Engineer: The target is a DUF305 domain-containing protein: MIASLWYYQGRSRKGIFDHRAIKPENVFNQCANDFERSAYRRGFEPIAQTMFFEMGTAPVTNGVNANFVREMIPHHEGAVRMSNNVLQFNICPGLKLILYAIITTQCEGIRQLKHLLNHLDNC

The starting nanobody, numbered sequentially rather than by an antibody scheme, is: QVQLVESGGGLVQAGGSLRLSCAASGSISSFSTAGWYRQAPGKQRELVAAIARYGRTKYADSVKGRFTLSRDNAKNTVYLQMNSLKPEDTAVYYCNVQDLMIYWGQGTQVTVSS

The predicted pose of the binder on its target:
């Protein structure tokens, strides 16, 4: 009884934390460091500010269609810029694939929205 | 590839004026928002002024009425006219241009002496 409790207590109490390198210090080092978080935010904040500034200063006319398109172009540009910003960092392969898909689809959407806007303004 | 060429920084006495310019060269496809940020030693970088693609501007409260941001879209250039300069305006000034990619200038030192 005593020997088996000894084995269990050591493993069951700290099974997760005794799984080798899972210590508070190692978790912090694996998740992020202050420099990467700071550099990420320094890149992200101007992009977000620009996106909202451009969306908020888009011309407003009588047509809901054109007004929506003028707001959505900078929104899509923001998504591309945000994706390019995070790609400068060490990110997982799964997120990287999603980011390339975002960039591709958003760039095509921008092209189509700009084309449509020219026709809406002429109508 | 886009390069930003900043100019116009330097040393000036309080009450004086400087004009910063930032010219974008290379393959730039569109020109949405441009502006200037500044960073003094030991402080976070802050927005000074920004101009949207349609010409609307915004300014930090500390520079309103003293600084004027303008752009020349044909030259892909932005200008910051800085009047009534104060010692508190001393910082490295960074041009920021946001096409589909984001470009930063190398920074230009502005020093305002008493």
């Amino acid at each position: 009884m005593i020997a088996s409790l000894w084995y269990y207590q050591g493993r069951s109490r700290k099974g997760i934390f005794d799984h080798r390198a899972i210590k508070p210090e190692n978790v912090f080092n694996q998740c992020a460091n202050d420099f990467e978080r700071s550099a990420y935010r320094r890149g992200f904040e101007p992009i977000a500010q620009t996106m909202f500034f451009e969306m908020g200063t888009a011309p407003v006319t009588n047509g809901v269609n054109a007004n929506f398109v003028r707001e959505m172009i900078p929104h899509h540009e923001g998504a591309v810029r945000m994706s390019n910003n995070v790609l400068q960092f060490n990110i997982c392969p799964g997120l990287k694939l999603i980011l390339y898909a975002i960039i591709t689809t958003q760039c095509e959407g921008i092209r189509q929205l700009k084309h449509l806007l020219n026709h809406l303004d002429n109508c | 590839q886009v390069q930003l060429v900043e100019s116009g920084g330097g040393l000036v006495q309080a009450g004086g004026s400087l004009r910063l310019s930032c010219a974008a060269s290379g393959s730039i496809s569109s020109f949405s928002t441009a502006g200037w940020y500044r960073q003094a030693p030991g402080k976070q970088r802050e927005l000074v002024a920004a101009i949207a693609r349609y010409g609307r501007t915004k300014y930090a409260d500390s520079v309103k009425g003293r600084f004027t941001l303008s752009r020349d879209n044909a030259k892909n250039t932005v200008y910051l006219q800085m009047n009534s300069l104060k010692p508190e305006d001393t910082a490295v000034y960074y041009c920021n241009v946001q096409d589909l990619m984001i470009y930063w200038g190398q920074g230009t030192q502005v020093t305002v002496s008493s």

Analyst: Every structure and outcome here is computed, not measured, with effects judged by comparing predicted interfaces.

Engineer: Does S30D, in the binder's CDR1, help or hurt?

Analyst: Neither, by prediction, so the starting design remains the baseline. Serine only grazes target K114, whereas aspartate forms a salt bridge with it. Elsewhere, binder L100 gains packing against target E77 and binder R53 loses its packing against target E54. The new charge pair may simply repay the cost of shedding water.

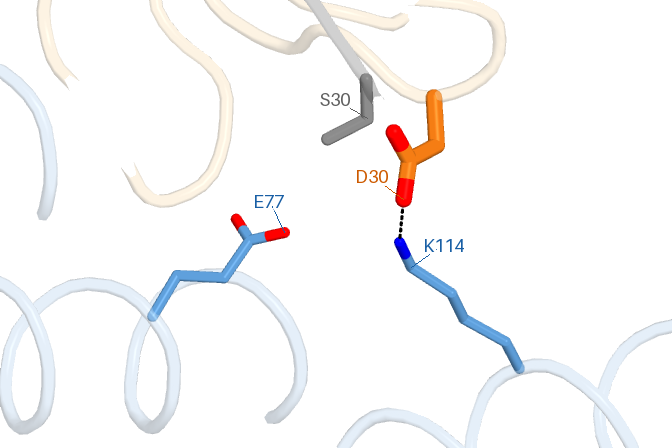
S30D beside target E77 and K114, with the old side chain gray, the new one orange and target residues blue. In every panel, a dashed line is a polar contact in that particular model; a bond that most other predictions lack is treated as absent in the text.

Engineer: Could you check whether T33L, also in CDR1, gives the target a stronger partner than the baseline?

Analyst: The prediction is a weaker one, so threonine stays. It rests against target T50, F53 and E54, and hydrogen-bonds to E54 through both side chain and backbone. The leucine candidate has no reliable pose, but its extra bulk and missing hydroxyl probably suit this snug, partly polar spot poorly.

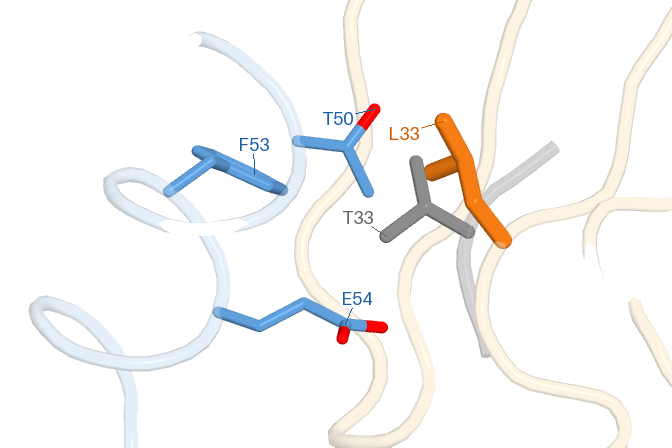
T33L with target T50, F53 and E54.

Engineer: Would R53N, in CDR2, leave the nanobody binding any differently?

Analyst: Essentially no differently in the model, and it isn't kept. Arginine forms salt bridges with target E54 and E77, plus packing and a backbone hydrogen bond with E54, but sits near the target's positive R81 and K114. Asparagine holds no consistent contact, and binder T33 and I102 lose some packing. Lost attraction and relieved repulsion may roughly cancel.

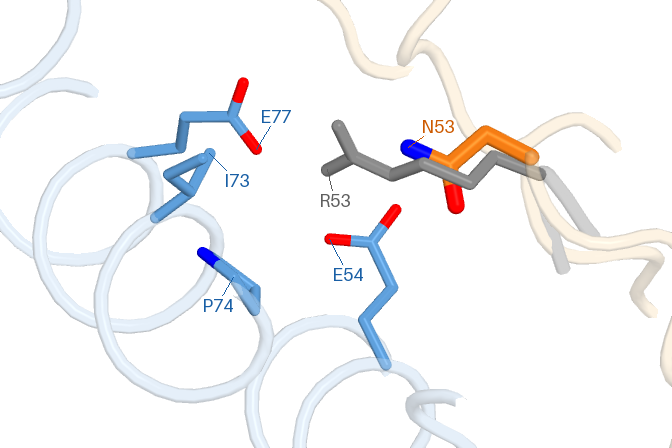
R53N with target E54, I73, P74 and E77.

Engineer: Is the R53K candidate predicted to be the better binder?

Analyst: Yes, predicted better, and it becomes the baseline. Lysine just brushes target E54, giving up both the salt bridges and the close approach to like charges. Binder I102 also shifts its packing from target R81 to P46. Since asparagine brings no gain, the benefit may lie in keeping a positive charge near the acidic residues without crowding the basic ones.

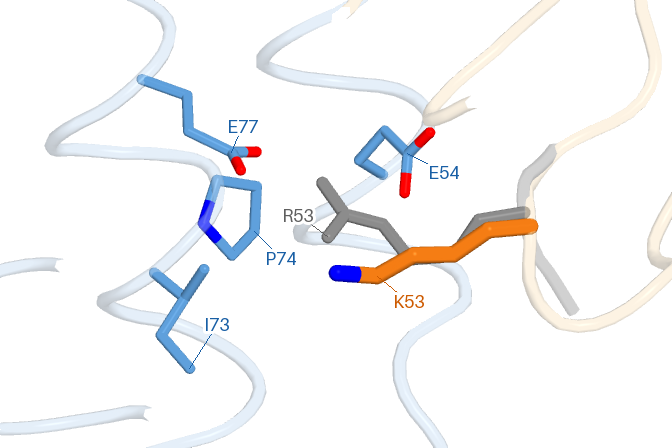
R53K with target E54, I73, P74 and E77.

Engineer: What's the verdict on K58I, in CDR2?

Analyst: Unfavourable, with weaker predicted binding, so lysine stays. It lies against target F53, and the isoleucine candidate can't be placed with confidence. A long, flexible chain may follow that aromatic ring more easily than a branched one.

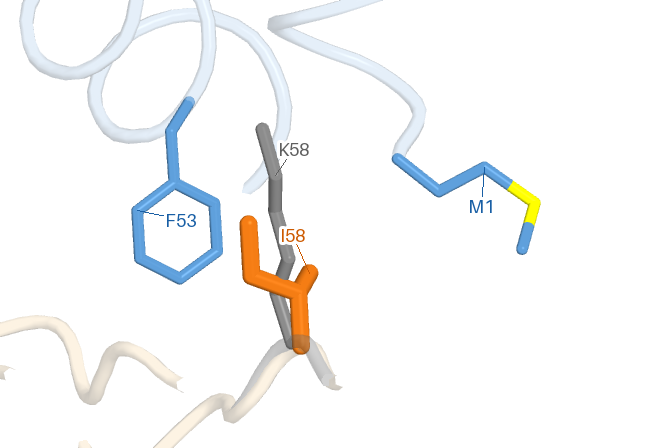
K58I with target M1 and F53.

Engineer: Does A52P, in the same loop, help or hurt?

Analyst: It hurts badly in the prediction and is dropped. Alanine's methyl group sits against target F53. No dependable pose emerges with proline, whose ring restricts the backbone and removes an amide hydrogen, so it may distort this part of CDR2.

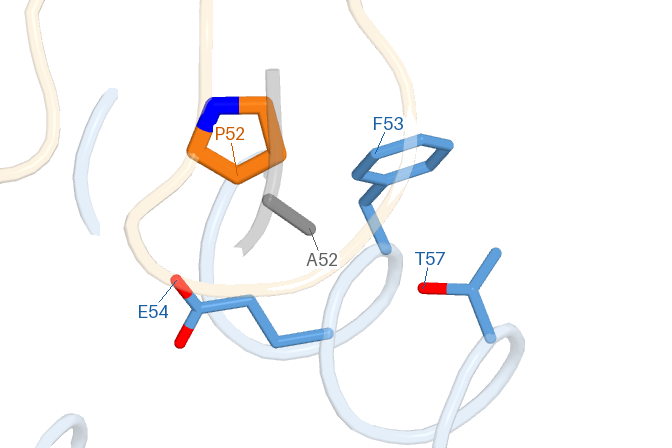
A52P with target F53, E54 and T57.

Engineer: Does I102F, in CDR3, give the target a stronger partner?

Analyst: No, a far weaker one is predicted, and the baseline stands. Isoleucine nestles against target P46 and I47. The model finds no convincing arrangement with phenylalanine, which suggests too little room for a rigid aromatic ring.

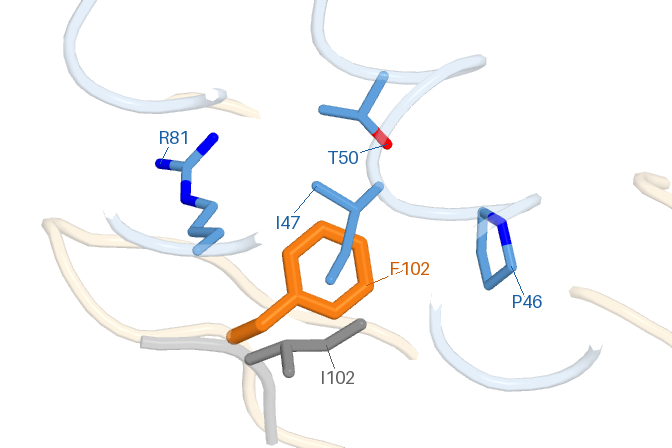
I102F with target P46, I47, T50 and R81.

Engineer: Would Q98E, in CDR3, change how the nanobody binds?

Analyst: Yes, it is expected to bind far more weakly, so glutamine stays. Its contacts are hydrogen bonds to target T50 and the P46 backbone, and packing against T50 and R81. Glutamate's pose is uncertain. Although similar in shape, it probably puts a poorly solvated charge near a backbone carbonyl.

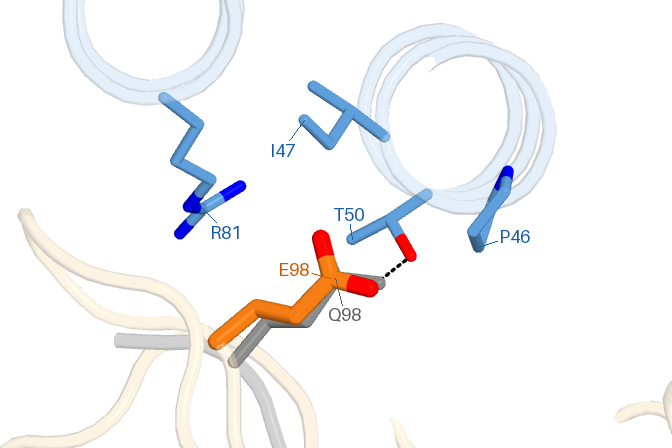
Q98E with target P46, I47, T50 and R81.

Engineer: Is Q98V predicted to be the better binder?

Analyst: No, predicted comparable, and it isn't carried forward. Of glutamine's contacts, valine retains only the packing against target T50. The hydrogen bonds therefore seem dispensable, perhaps because a compact nonpolar side chain brings no polar group that needs a partner.

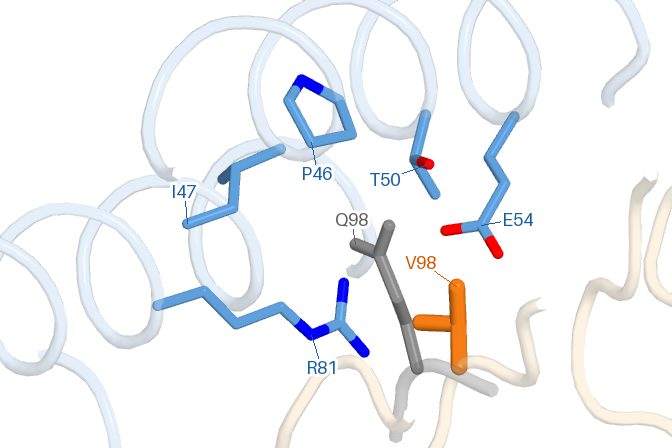
Q98V with target P46, I47, T50, E54 and R81.

Engineer: What's the verdict on L100F, in CDR3?

Analyst: Unfavourable: modelled binding weakens, and leucine stays. Leucine lightly touches target E77, V80, R81, N84 and I110, while phenylalanine settles against C107 and I110. That firmer packing doesn't explain the loss, though the ring may fit the wider surface less well.

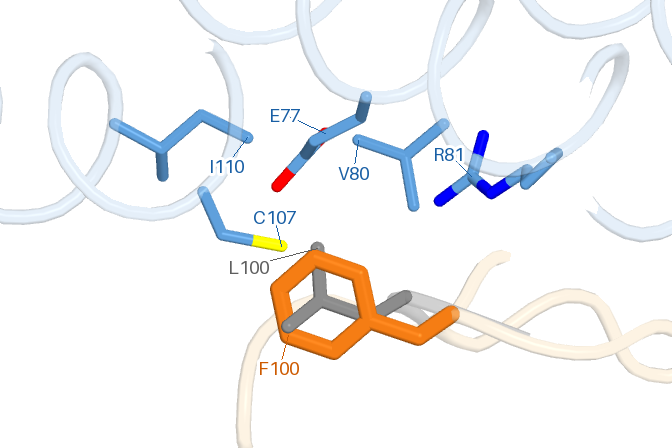
L100F with target E77, V80, R81, C107 and I110.

Engineer: Does Y54F, in CDR2, help or hurt?

Analyst: Neither, as computed, so the baseline keeps tyrosine. It leans on target A58 and P59, and phenylalanine still meets P59, a loop residue. The hydroxyl and the A58 contact appear to add little.

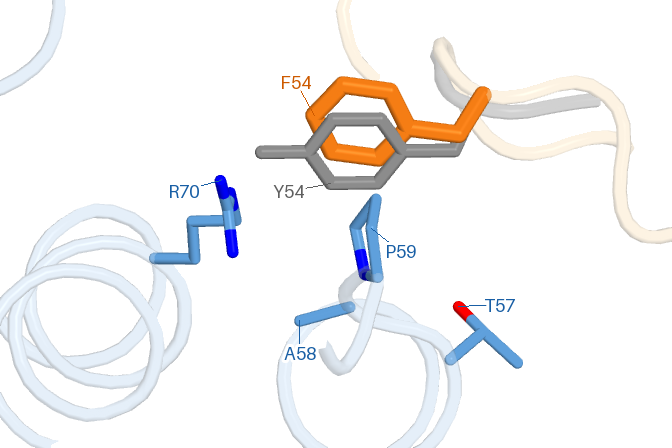
Y54F with target T57, A58, P59 and R70.

Engineer: Could you check whether D99W, in CDR3, makes a stronger partner for the target?

Analyst: It makes a weaker one in the model and is set aside. Both residues hydrogen-bond to target R81 through their backbone, so the contacts don't account for the difference. Losing a negative charge near that arginine, or burdening the loop with a large ring, could contribute.

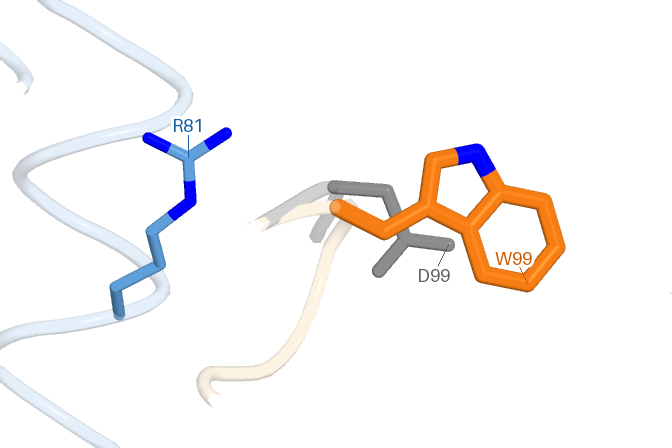
D99W with target R81.

Engineer: Would K58V, in CDR2, bind any differently from the baseline?

Analyst: Yes, more weakly by prediction, so lysine stays again. Valine still touches target F53, so that contact alone isn't enough. With isoleucine also worse, the position seems to prefer lysine's reach or charge to a β-branched hydrophobic residue.

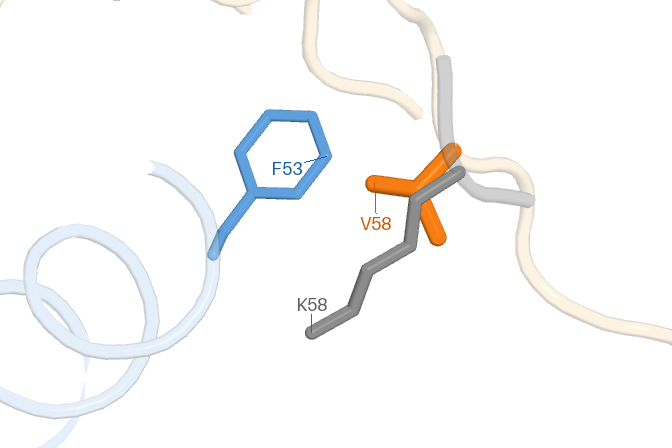
K58V with target F53.

Engineer: Is Q98I, in CDR3, predicted to be the better binder?

Analyst: No, predicted far worse, and it is discarded. There is no trustworthy pose to compare with glutamine's contacts at target P46, T50 and R81. Valine is tolerated and isoleucine is only one carbon larger, so the room for a branched side chain may be tightly limited.

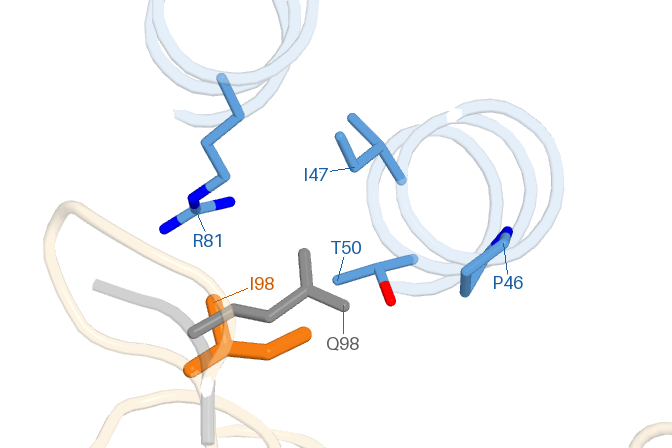
Q98I with target P46, I47, T50 and R81.

Engineer: What's the verdict on L100A, further along CDR3?

Analyst: Unfavourable, with weaker binding expected, so leucine is retained. Alanine still skims target V80, R81 and N84 but no longer reaches E77 or I110. Taken with phenylalanine, this suggests that leucine's intermediate size suits the surface.

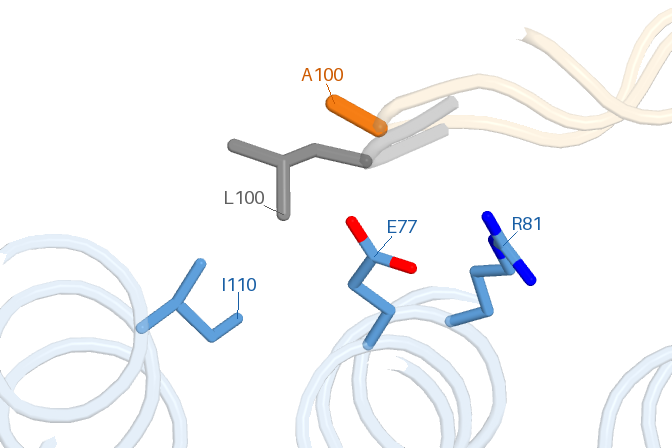
L100A with target E77, R81 and I110.

Engineer: Does I102V, in the same loop, help or hurt?

Analyst: It helps in the prediction and joins R53K in the baseline. Isoleucine contacts target P46 and I47, while valine keeps I47 and exchanges P46 for R81. A slightly smaller hydrophobic residue may seat more comfortably between those helical positions, consistent with phenylalanine's large loss.

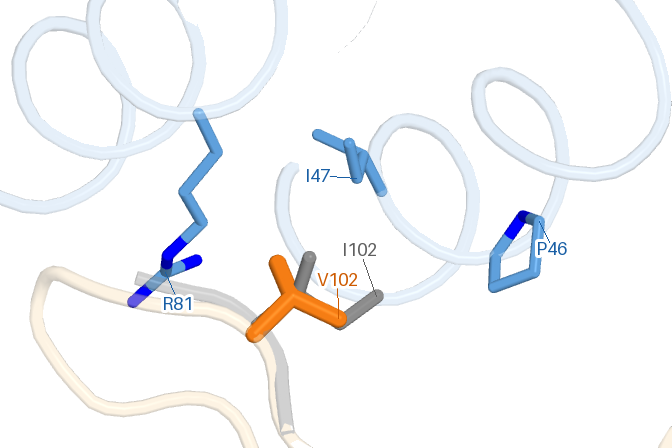
I102V with target P46, I47 and R81.

Engineer: Does A50K, in CDR2, give the target a stronger partner than that baseline?

Analyst: No, the model gives a weaker one, and alanine stays. Both residues lie against target F53, and lysine adds a hydrogen bond to target T50. Confining a long, charged side chain there may cost more than the bond returns.

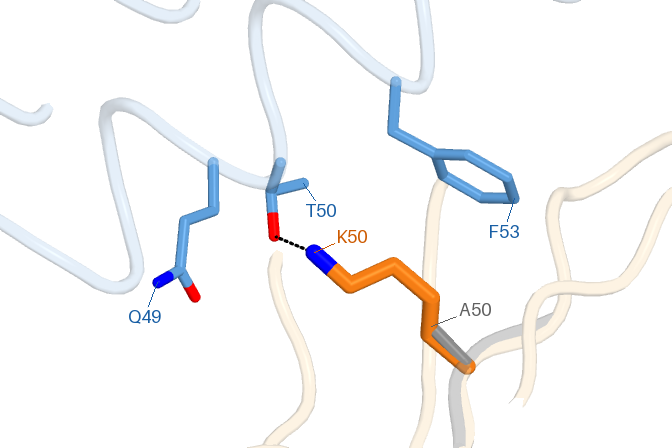
A50K with target Q49, T50 and F53.

Engineer: Would F31D, in CDR1, leave the nanobody binding any differently?

Analyst: Yes, it is predicted to bind more strongly, and the replacement enters the baseline. Phenylalanine has no lasting contact with the target, while aspartate just reaches target E54 and K114. Such light contacts don't establish a cause, but attraction to K114 or removal of an unused hydrophobic ring could help.

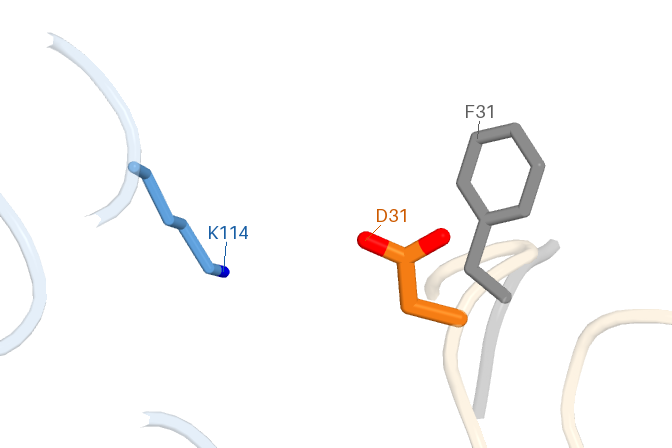
F31D with target K114.

Engineer: Is A52G, in CDR2, predicted to be the better binder?

Analyst: No, predicted comparable, so alanine remains. Its packing against target F53 gives way to glancing contact with F53 and E54, and binder A50 also loses its packing on F53. In apparent compensation, binder D31 forms a salt bridge with target K114, while binder K53 forms one with target E77 and rests against E54.

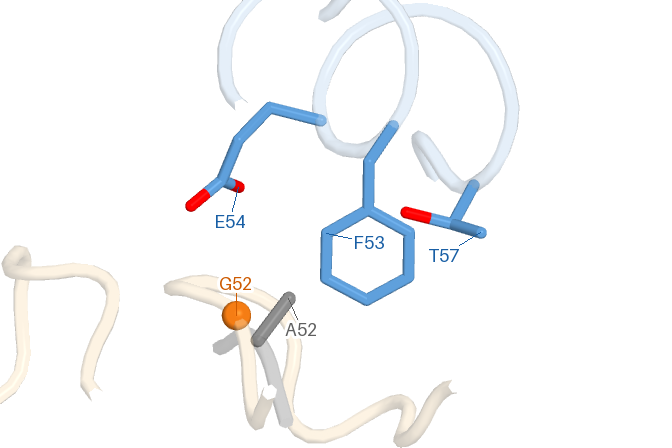
A52G with target F53, E54 and T57.

Engineer: Which design is best overall?

Analyst: F31D+R53K+I102V, predicted to bind far better than the start and with a confidently modelled interface: QVQLVESGGGLVQAGGSLRLSCAASGSISSDSTAGWYRQAPGKQRELVAAIAKYGRTKYADSVKGRFTLSRDNAKNTVYLQMNSLKPEDTAVYYCNVQDLMVYWGQGTQVTVSS

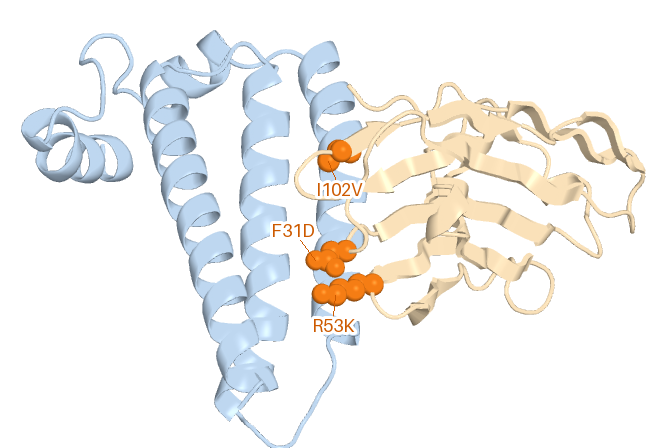
The final complex, with the target pale blue, the binder pale orange and the F31D+R53K+I102V side chains as orange spheres.

Engineer: What does this target want from a binder?

Analyst: The predictions favour a close fit to its mostly helical surface. Binder T33, A50, A52 and K58 gather around target F53, with T33 also hydrogen-bonding to target E54. In CDR3, Q98 engages target P46, T50 and R81, the D99 backbone bonds to target R81, L100 covers target E77 and V80, and V102 meets target I47 and R81. Binder Y54 and R56 rest on target P59 and T57 respectively. Framework Y37, R45 and W104 add contacts around target R42, P46 and Q49, though no candidate tests them.

For side chains, the predictions favour aspartate at binder position 31, threonine at 33, small residues at 50 and 52, lysine at 53 and 58, leucine at 100 and valine at 102. Tyrosine or phenylalanine serves at 54, and glutamine or valine at 98. They disfavour leucine at 33, lysine at 50, proline at 52, β-branched hydrophobic residues at 58, glutamate or isoleucine at 98, alanine at 100, and the aromatic replacements at 99, 100 and 102. Suitable size and well-placed charge appear to matter more here than an extra hydrogen bond or salt bridge.